The target is a bacterial PX domain-containing protein.

Target sequence: MEKTYIDFTDLQTLLFERKQIVDLIDNSELWRQIPLPHRFAIVESSEFVTLMGESFTEHARHMLENEIEAMVATIH

Starting minibinder sequence: MSMREIASKAYEIAERVVDLVKKGEDAKRYLREALDSNGVEMPDDTLDRVIANAQFMIEQGDEDLAFEYMFDVPYVAIAKAQ

Folding the sequences together gives this model.
């Protein structure tokens, strides 16, 4: 099986991109009410990863809040 | 593999690595093997730095931060390998 090589520089880049997404979501009032383990599962959906590949704007934040609400209803 | 499945694996890895670091056991070998079985090759010096970061956070009394770090690392790495 082919493996993906990830060194420390690659890892830090990926972690930085994820932190920007998590920080934006953590400022959401709905998001703060979700228990921490469930928050990990929600923000890592493939739809959210795709949305987070773009530059953040207030529009993207509103779309994310709607997706978070839908995912919360699925989990709870 | 779905992102939900990746998150579940990352959660398991984070629990195990934090536990091993707290016990002073071989967390690095576990992390290497866990990443390997999920399609990620991570060089030894990178694994050393990741474990050292988690250990420092635990030593500072911030286990929640250490858990978040040890979830995020395998999560982004395995997701990249998909």
């Amino acid at each position: 099986m082919e493996k993906t090589y990830i060194d420390f520089t690659d890892l830090q880049t990926l972690l930085f991109e994820r932190k920007q997404i998590v920080d934006l979501i953590d400022n959401s009032e709905l998001w703060r009410q979700i228990p921490l383990p469930h928050r990990f599962a929600i923000v890592e959906s493939s739809e959210f990863v795709t949305l987070m590949g773009e530059s953040f704007t207030e529009h993207a934040r509103h779309m994310l809040e709607n997706e978070i609400e839908a995912m919360v209803a699925t989990i709870h | 593999m779905s992102m939900r499945e990746i998150a579940s694996k990352a959660y398991e890895i984070a629990e195990r690595v934090v536990d091993l670091v707290k016990k002073g056991e071989d967390a690095k070998r576990y992390l290497r093997e866990a990443l390997d079985s999920n399609g990620v090759e991570m060089p030894d010096d990178t694994l050393d730095r990741v474990i050292a970061n988690a250990q420092f956070m635990i030593e500072q009394g911030d286990e929640d931060l250490a858990f978040e770090y040890m979830f995020d690392v395998p999560y982004v790495a395995i997701a990249k390998a998909q």

All structures and outcomes described here are computed predictions, and no binding has been measured.

## Step 1: positions 41, 43 and 77

Once the binder's glutamate 41 is changed to phenylalanine, proline 43 to arginine and alanine 77 to methionine, affinity is predicted to be lower. Originally, loop residue Glu41 forms backbone hydrogen bonds with target Thr4 and Ile6, Pro43 rests against target Tyr5 and Asp7, and Ala77 in helix 4 grazes target Ile6. The variant cannot be placed reliably, and no single substitution can be blamed. The starting design is kept.

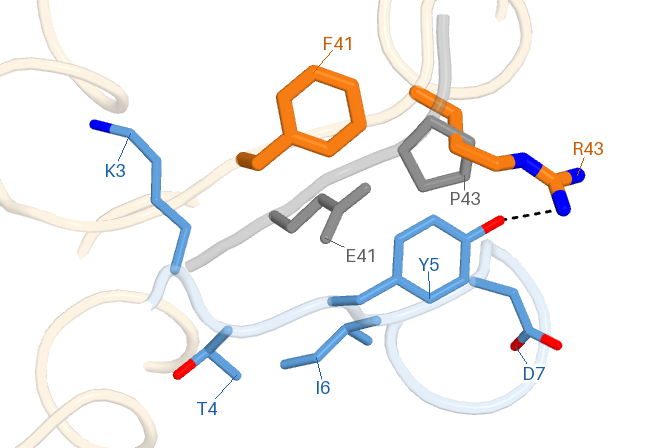
Glutamate 41 to phenylalanine and proline 43 to arginine beside target Lys3 to Asp7, with old side chains gray, new ones orange and target residues blue. Dashes in these pictures mark polar contacts in a single prediction; the discussion ignores those that don't recur across predictions.

## Step 2: position 39

For the glycine 39 to proline variant, the interface is predicted to bind better. This binder loop position keeps its backbone hydrogen bond with target Thr4 and now also lies against target Lys3. The ring may stiffen the loop in a shape that suits the target backbone. Pro39 is carried forward.

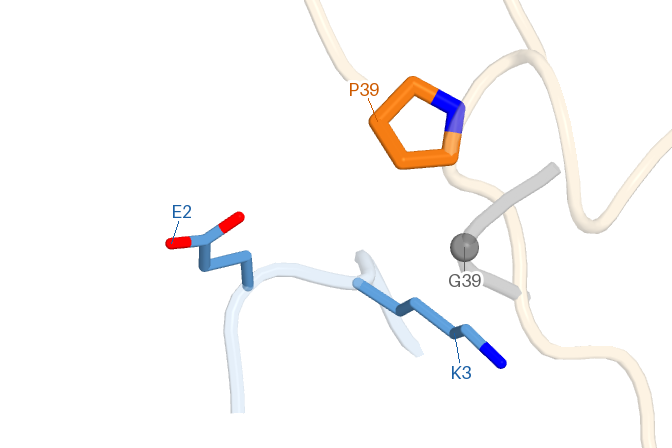
Glycine 39 to proline, with target Glu2 and Lys3.

## Step 3: position 72

Once aspartate 72 to glutamate is introduced into the binder, the modelled interaction weakens. Asp72 in helix 4 forms a salt bridge with target Arg18, whereas the variant has no dependable bound structure. Since charge is conserved, the extra length may be responsible. Asp72 stays.

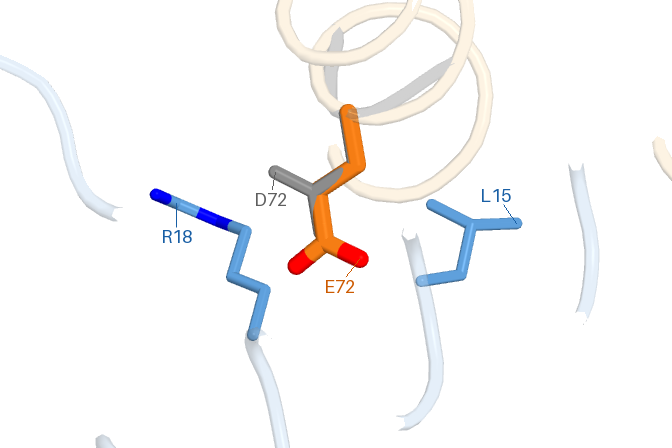
Aspartate 72 to glutamate, overlaid on the earlier design's pose, with target Leu15 and Arg18.

## Step 4: position 7

Changing the binder's alanine 7 to glutamate raises predicted affinity. Ala7 in helix 1 makes no consistent contact. Glu7 reaches target Gly53, Glu54 and Ser55, hydrogen bonding to the backbone of the last two and to the serine side chain. Its carboxylate probably suits the hydrogen-bond donors exposed where this target loop enters a helix. Glu7 joins Pro39 in the best design so far.

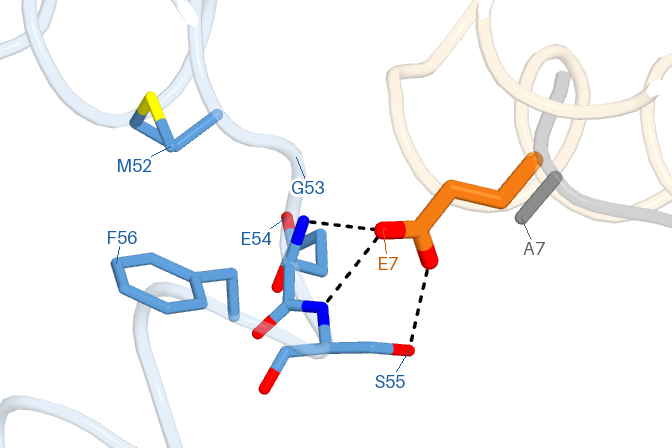
Alanine 7 to glutamate, with target Met52 to Phe56.

## Step 5: positions 3, 39 and 77

With the binder's methionine 3 changed to lysine, proline 39 to tyrosine and alanine 77 to glutamate, affinity is expected to be much lower. Met3 in helix 1 had touched target Thr50, and Pro39 target Met1 and Lys3. No reliable complex is obtained. Losing the ring or placing a charge near target Ile6 could contribute, but the effects are not separable. All three are discarded.

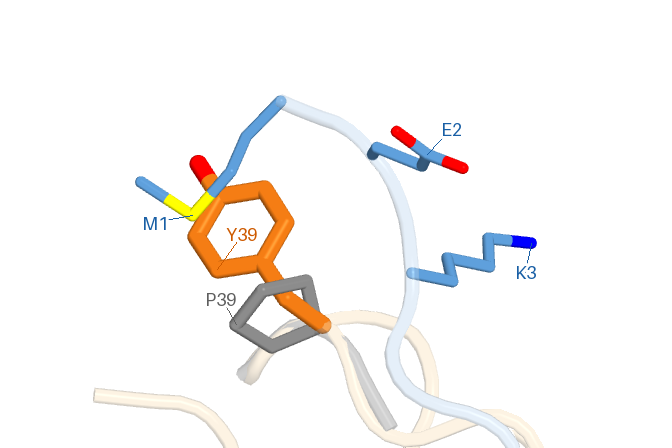
Proline 39 to tyrosine, overlaid on the earlier design's pose, with target Met1, Glu2 and Lys3.

## Step 6: position 41

For the glutamate 41 to tyrosine variant, predicted binding is essentially no different. Either binder residue lies against target Lys3 and Tyr5 and forms backbone hydrogen bonds with target Thr4 and Ile6. The position seems to work largely through its main chain. Glu41 remains.

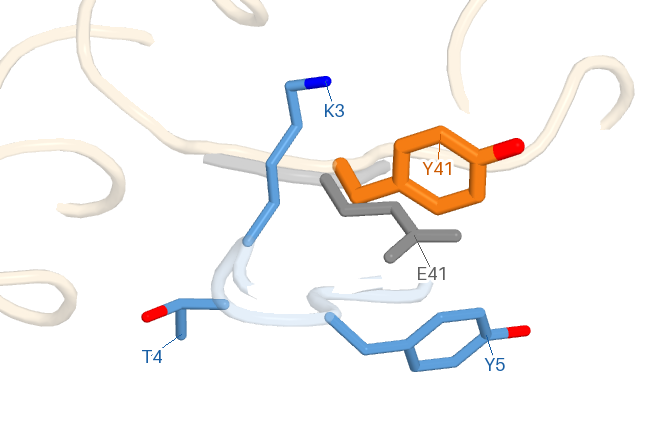
Glutamate 41 to tyrosine, with target Lys3, Thr4 and Tyr5.

## Step 7: position 73

When the binder's valine 73 becomes isoleucine, the modelled interaction persists about as before. Both branched side chains, projecting from helix 4, meet target Leu11 and Leu15. This hydrophobic patch appears to accept an extra methylene without rewarding it. Val73 is retained.

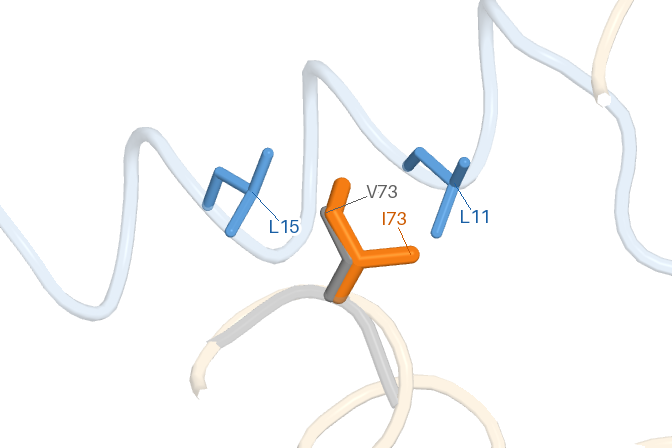
Valine 73 to isoleucine, with target Leu11 and Leu15.

## Step 8: position 36

Changing the binder's aspartate 36 to glutamate leaves predicted affinity about the same. Both acids, in helix 2, touch target Lys3 and form a salt bridge with it, perhaps because the flexible lysine adapts to either length. Asp36 stays.

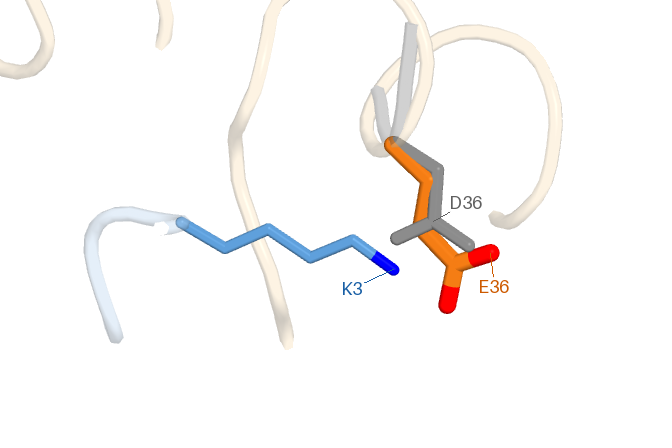
Aspartate 36 to glutamate, with target Lys3.

## Step 9: position 7

Once the binder's glutamate 7 is replaced by tyrosine, affinity is predicted to be far lower. The hydrogen bonds to target Glu54 and Ser55 disappear, and the ring only brushes those residues. Binder Tyr75 also loses contact with target Met52. Aromatic bulk seems a poor replacement for a carboxylate here, and Glu7 is kept.

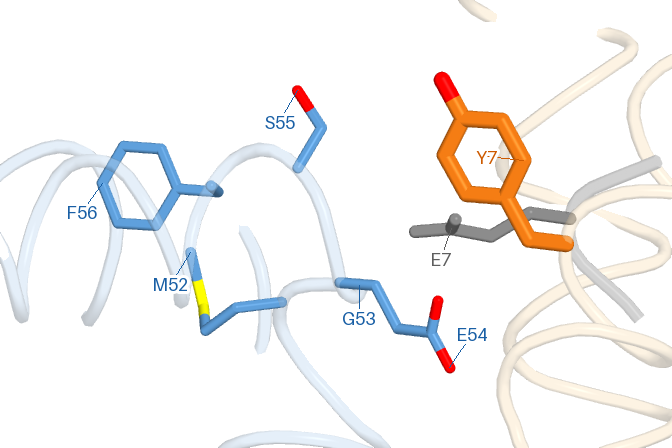
Glutamate 7 to tyrosine, with target Met52 to Phe56.

## Step 10: positions 4, 7 and 75

For the variant combining arginine 4 to glutamate, glutamate 7 to serine and tyrosine 75 to methionine, the interface is predicted to bind much worse. Binder Glu4 puts a negative charge near target Glu54, and Ser7 makes no lasting contact. In helix 4, binder Tyr75 had hydrogen bonded to the backbone of target Thr50 and Gly53 and leaned on target Arg18 and Met52. Methionine lacks the hydroxyl and only skims target Arg18 and Gly53. Each substitution could contribute, and none is adopted.

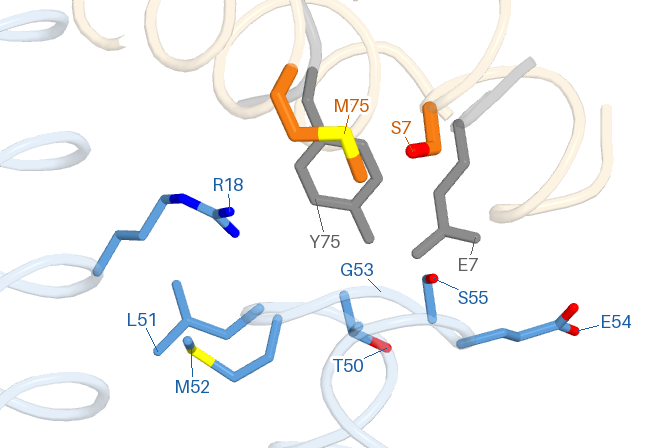
Tyrosine 75 to methionine and glutamate 7 to serine, with target Arg18 and Thr50 to Ser55.

## Step 11: position 4

Once arginine 4 to serine is introduced into the binder, the computed interaction holds roughly steady. Both residues make only marginal contact from helix 1 with target Glu54, so the positive charge appears dispensable. Arg4 remains.

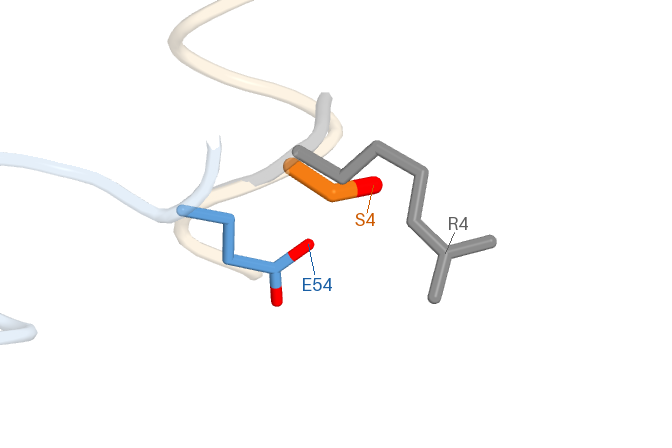
Arginine 4 to serine, with target Glu54.

## Step 12: positions 36, 39 and 42

Changing the binder's aspartate 36 to tryptophan, proline 39 to methionine and methionine 42 to lysine sharply lowers predicted affinity. The set removes the acid paired with target Lys3 and the loop's proline ring, and puts a charge where Met42 had grazed target Ile6 and Leu11. With no trustworthy placement for the variant, the cause is unresolved. The set is dropped.

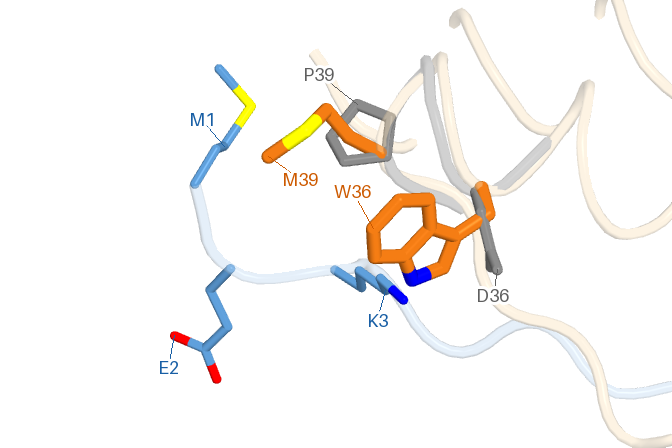
Proline 39 to methionine and aspartate 36 to tryptophan, overlaid on the earlier design's pose, with target Met1, Glu2 and Lys3.

## Step 13: position 7

With the binder's glutamate 7 changed to isoleucine, affinity is expected to be much lower. The binding mode becomes uncertain. Isoleucine cannot reproduce the side-chain hydrogen bonds to target Glu54 and Ser55, and its branched bulk may also fit this polar site poorly. Glu7 stays.

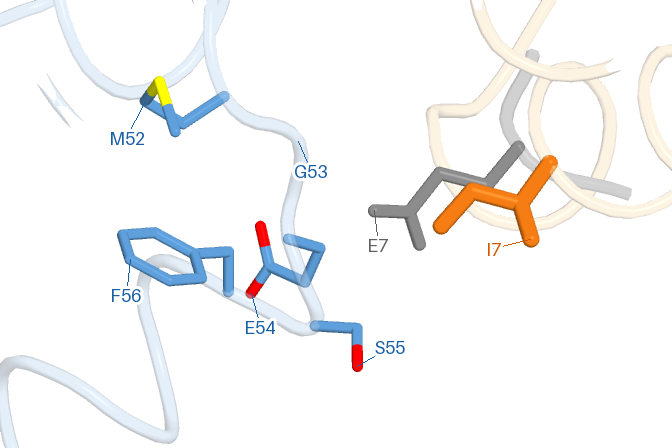
Glutamate 7 to isoleucine, with target Met52 to Phe56.

## Step 14: positions 7, 72 and 77

For the variant with glutamate 7 to alanine, aspartate 72 to asparagine and alanine 77 to serine, the interface is predicted to bind far worse. The binder gives up the acids facing target Ser55 and Arg18, gains a hydroxyl near target Ile6, and has no reliable placement. Reversing the gain of step 4 probably contributes, but earlier designs formed a modelled complex with Ala7, so this may not be the whole explanation. None is carried forward.

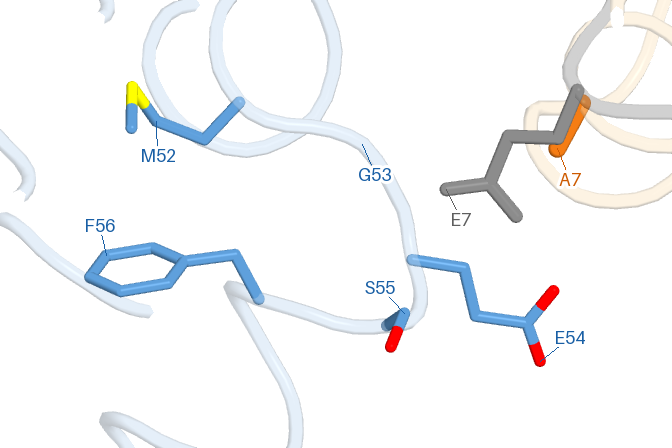
Glutamate 7 to alanine, with target Met52 to Phe56.

## Step 15: positions 36, 49 and 76

Once the binder's aspartate 36 becomes proline, arginine 49 histidine and valine 76 threonine, the modelled interaction weakens greatly. Previously, Asp36 pairs with target Lys3, Arg49 in helix 3 lies against target Phe8, and Val76 in helix 4 meets target Leu14 and Leu15. The variant's position is uncertain. Proline may disturb helix 2, and threonine brings a hydroxyl to a hydrophobic patch, but no effect is isolated. All three are set aside.

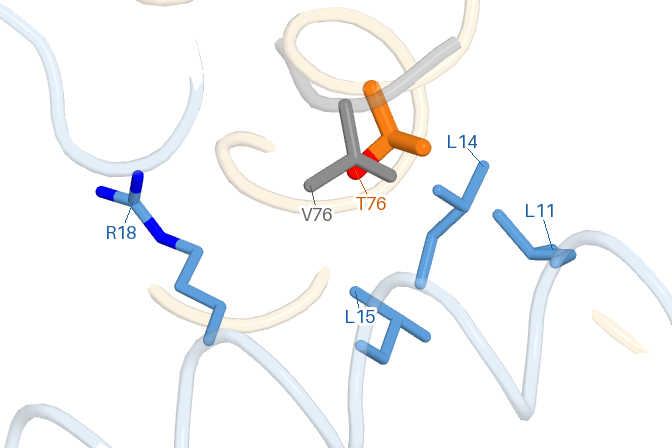
Valine 76 to threonine, overlaid on the earlier design's pose, with target Leu11, Leu14, Leu15 and Arg18.

## Step 16: positions 3, 41 and 79

Changing the binder's methionine 3 to serine, glutamate 41 to tyrosine and alanine 79 to valine greatly raises predicted affinity. Where Met3 touched target Thr50, Ser3 touches target Val49 and hydrogen bonds to target Glu54. Tyr41 preserves the earlier loop contacts, and Val79 in helix 4, like alanine, only grazes target Thr50. Binder Met42 also settles against target Ile6.

Tyr41 alone made little difference in step 6, which points to the other substitutions or to the combination. The serine hydrogen bond is a plausible but unproven cause. All three enter the best design so far.

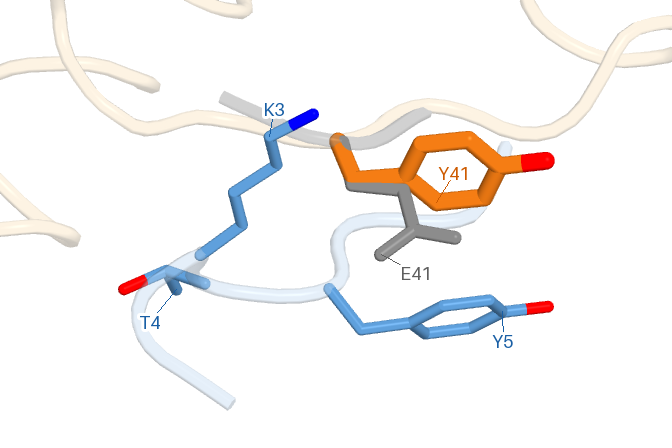
Glutamate 41 to tyrosine, with target Lys3, Thr4 and Tyr5.

## Step 17: positions 59, 60 and 74

With the binder's glutamate 59 changed to aspartate, glutamine 60 to asparagine and proline 74 to leucine, affinity is predicted to be nearly unchanged. The first two lie in helix 3 and the third in helix 4. None engages the target consistently before or after, which probably explains the tolerance. They are not retained.

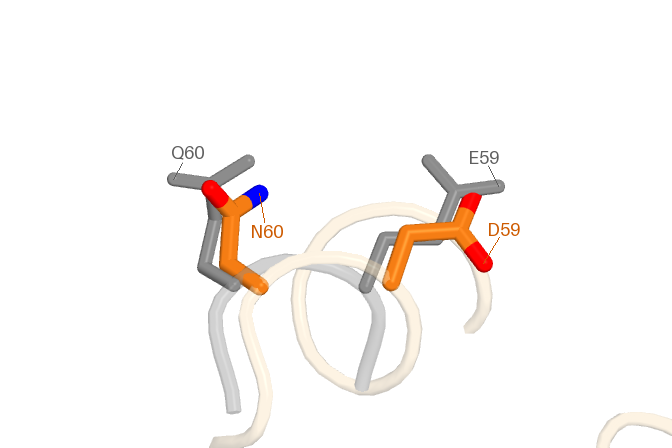
Glutamate 59 to aspartate and glutamine 60 to asparagine, with no target residue near enough to be drawn.

## Step 18: position 72

For the aspartate 72 to asparagine variant, predicted binding is about the same. The binder's salt bridge with target Arg18 becomes a hydrogen bond. Together with step 3, this suggests that length matters more than charge here, although the two substitutions are made in different backgrounds. Asp72 stays.

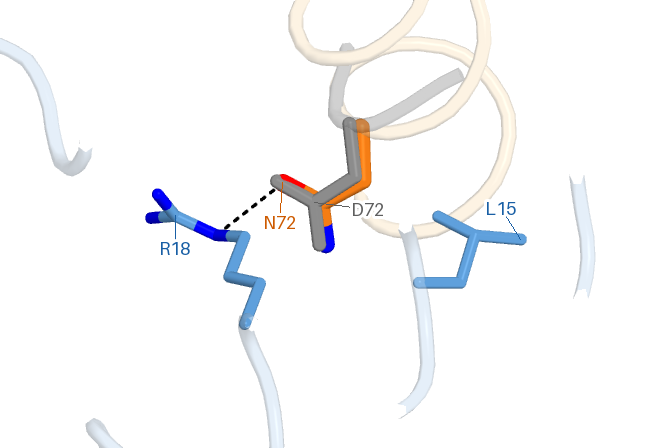
Aspartate 72 to asparagine, with target Leu15 and Arg18.

## Step 19: position 36

Once aspartate 36 to glutamate is introduced into the current binder, the modelled interaction is little altered. Glu36 still touches target Lys3 but, unlike in step 8, forms no salt bridge, suggesting that this pairing is not essential. Asp36 is kept.

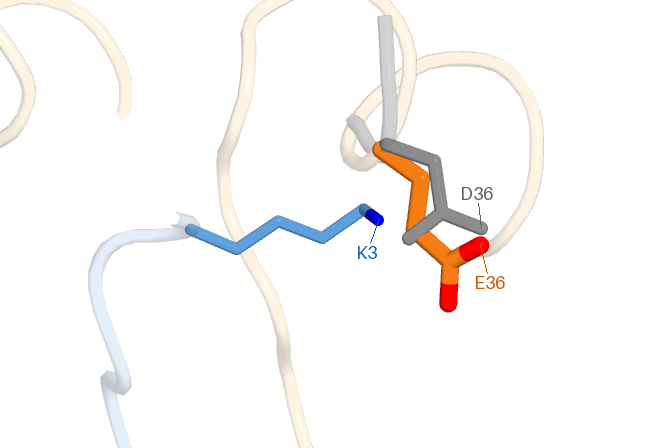
Aspartate 36 to glutamate, with target Lys3.

## Final design and target preferences

The best design overall is that of step 16, carrying Ser3, Glu7, Pro39, Tyr41 and Val79. It has a confidently modelled interface and is predicted to bind far better than the starting design.

Final sequence: MSSREIESKAYEIAERVVDLVKKGEDAKRYLREALDSNPVYMPDDTLDRVIANAQFMIEQGDEDLAFEYMFDVPYVAIVKAQ

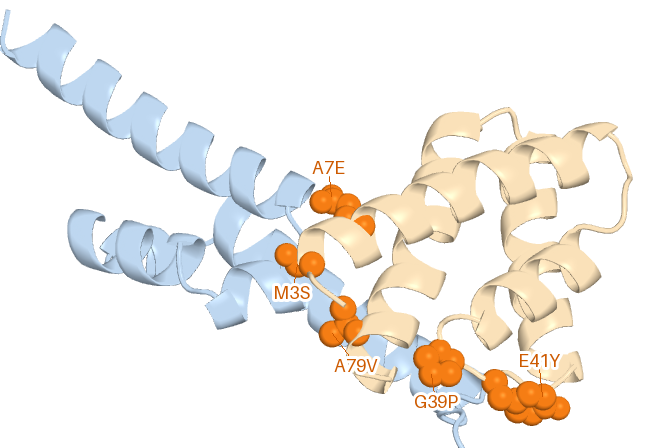
The whole final complex, with the target pale blue, the binder pale orange and side chains that differ from the start as orange spheres.

At target Gly53 to Ser55, the predictions favor hydrogen-bonding side chains, most clearly glutamate at binder position 7. Binder Tyr75 and Ser3 also form hydrogen bonds in this region, although neither is tested alone. Along target Lys3 to Phe8, they favor a binder loop that pairs with the target backbone, with proline at 39 and either glutamate or tyrosine at 41. Binder Met42, Pro43, Thr46 and Arg49 supply further contact there.

The leucines at target positions 11, 14 and 15 are met by aliphatic residues, with valine or isoleucine at binder position 73 and valine at 76. Target Arg18 appears to prefer a short polar partner, aspartate or asparagine, at binder position 72, while either acid serves at binder position 36 beside target Lys3.

The predictions disfavor tyrosine or isoleucine at binder position 7 and glutamate at 72. An acid at binder position 4, loss of Tyr75 or Pro39, and polar replacements at 42, 76 or 77 also warrant caution, though these appear only in combined variants.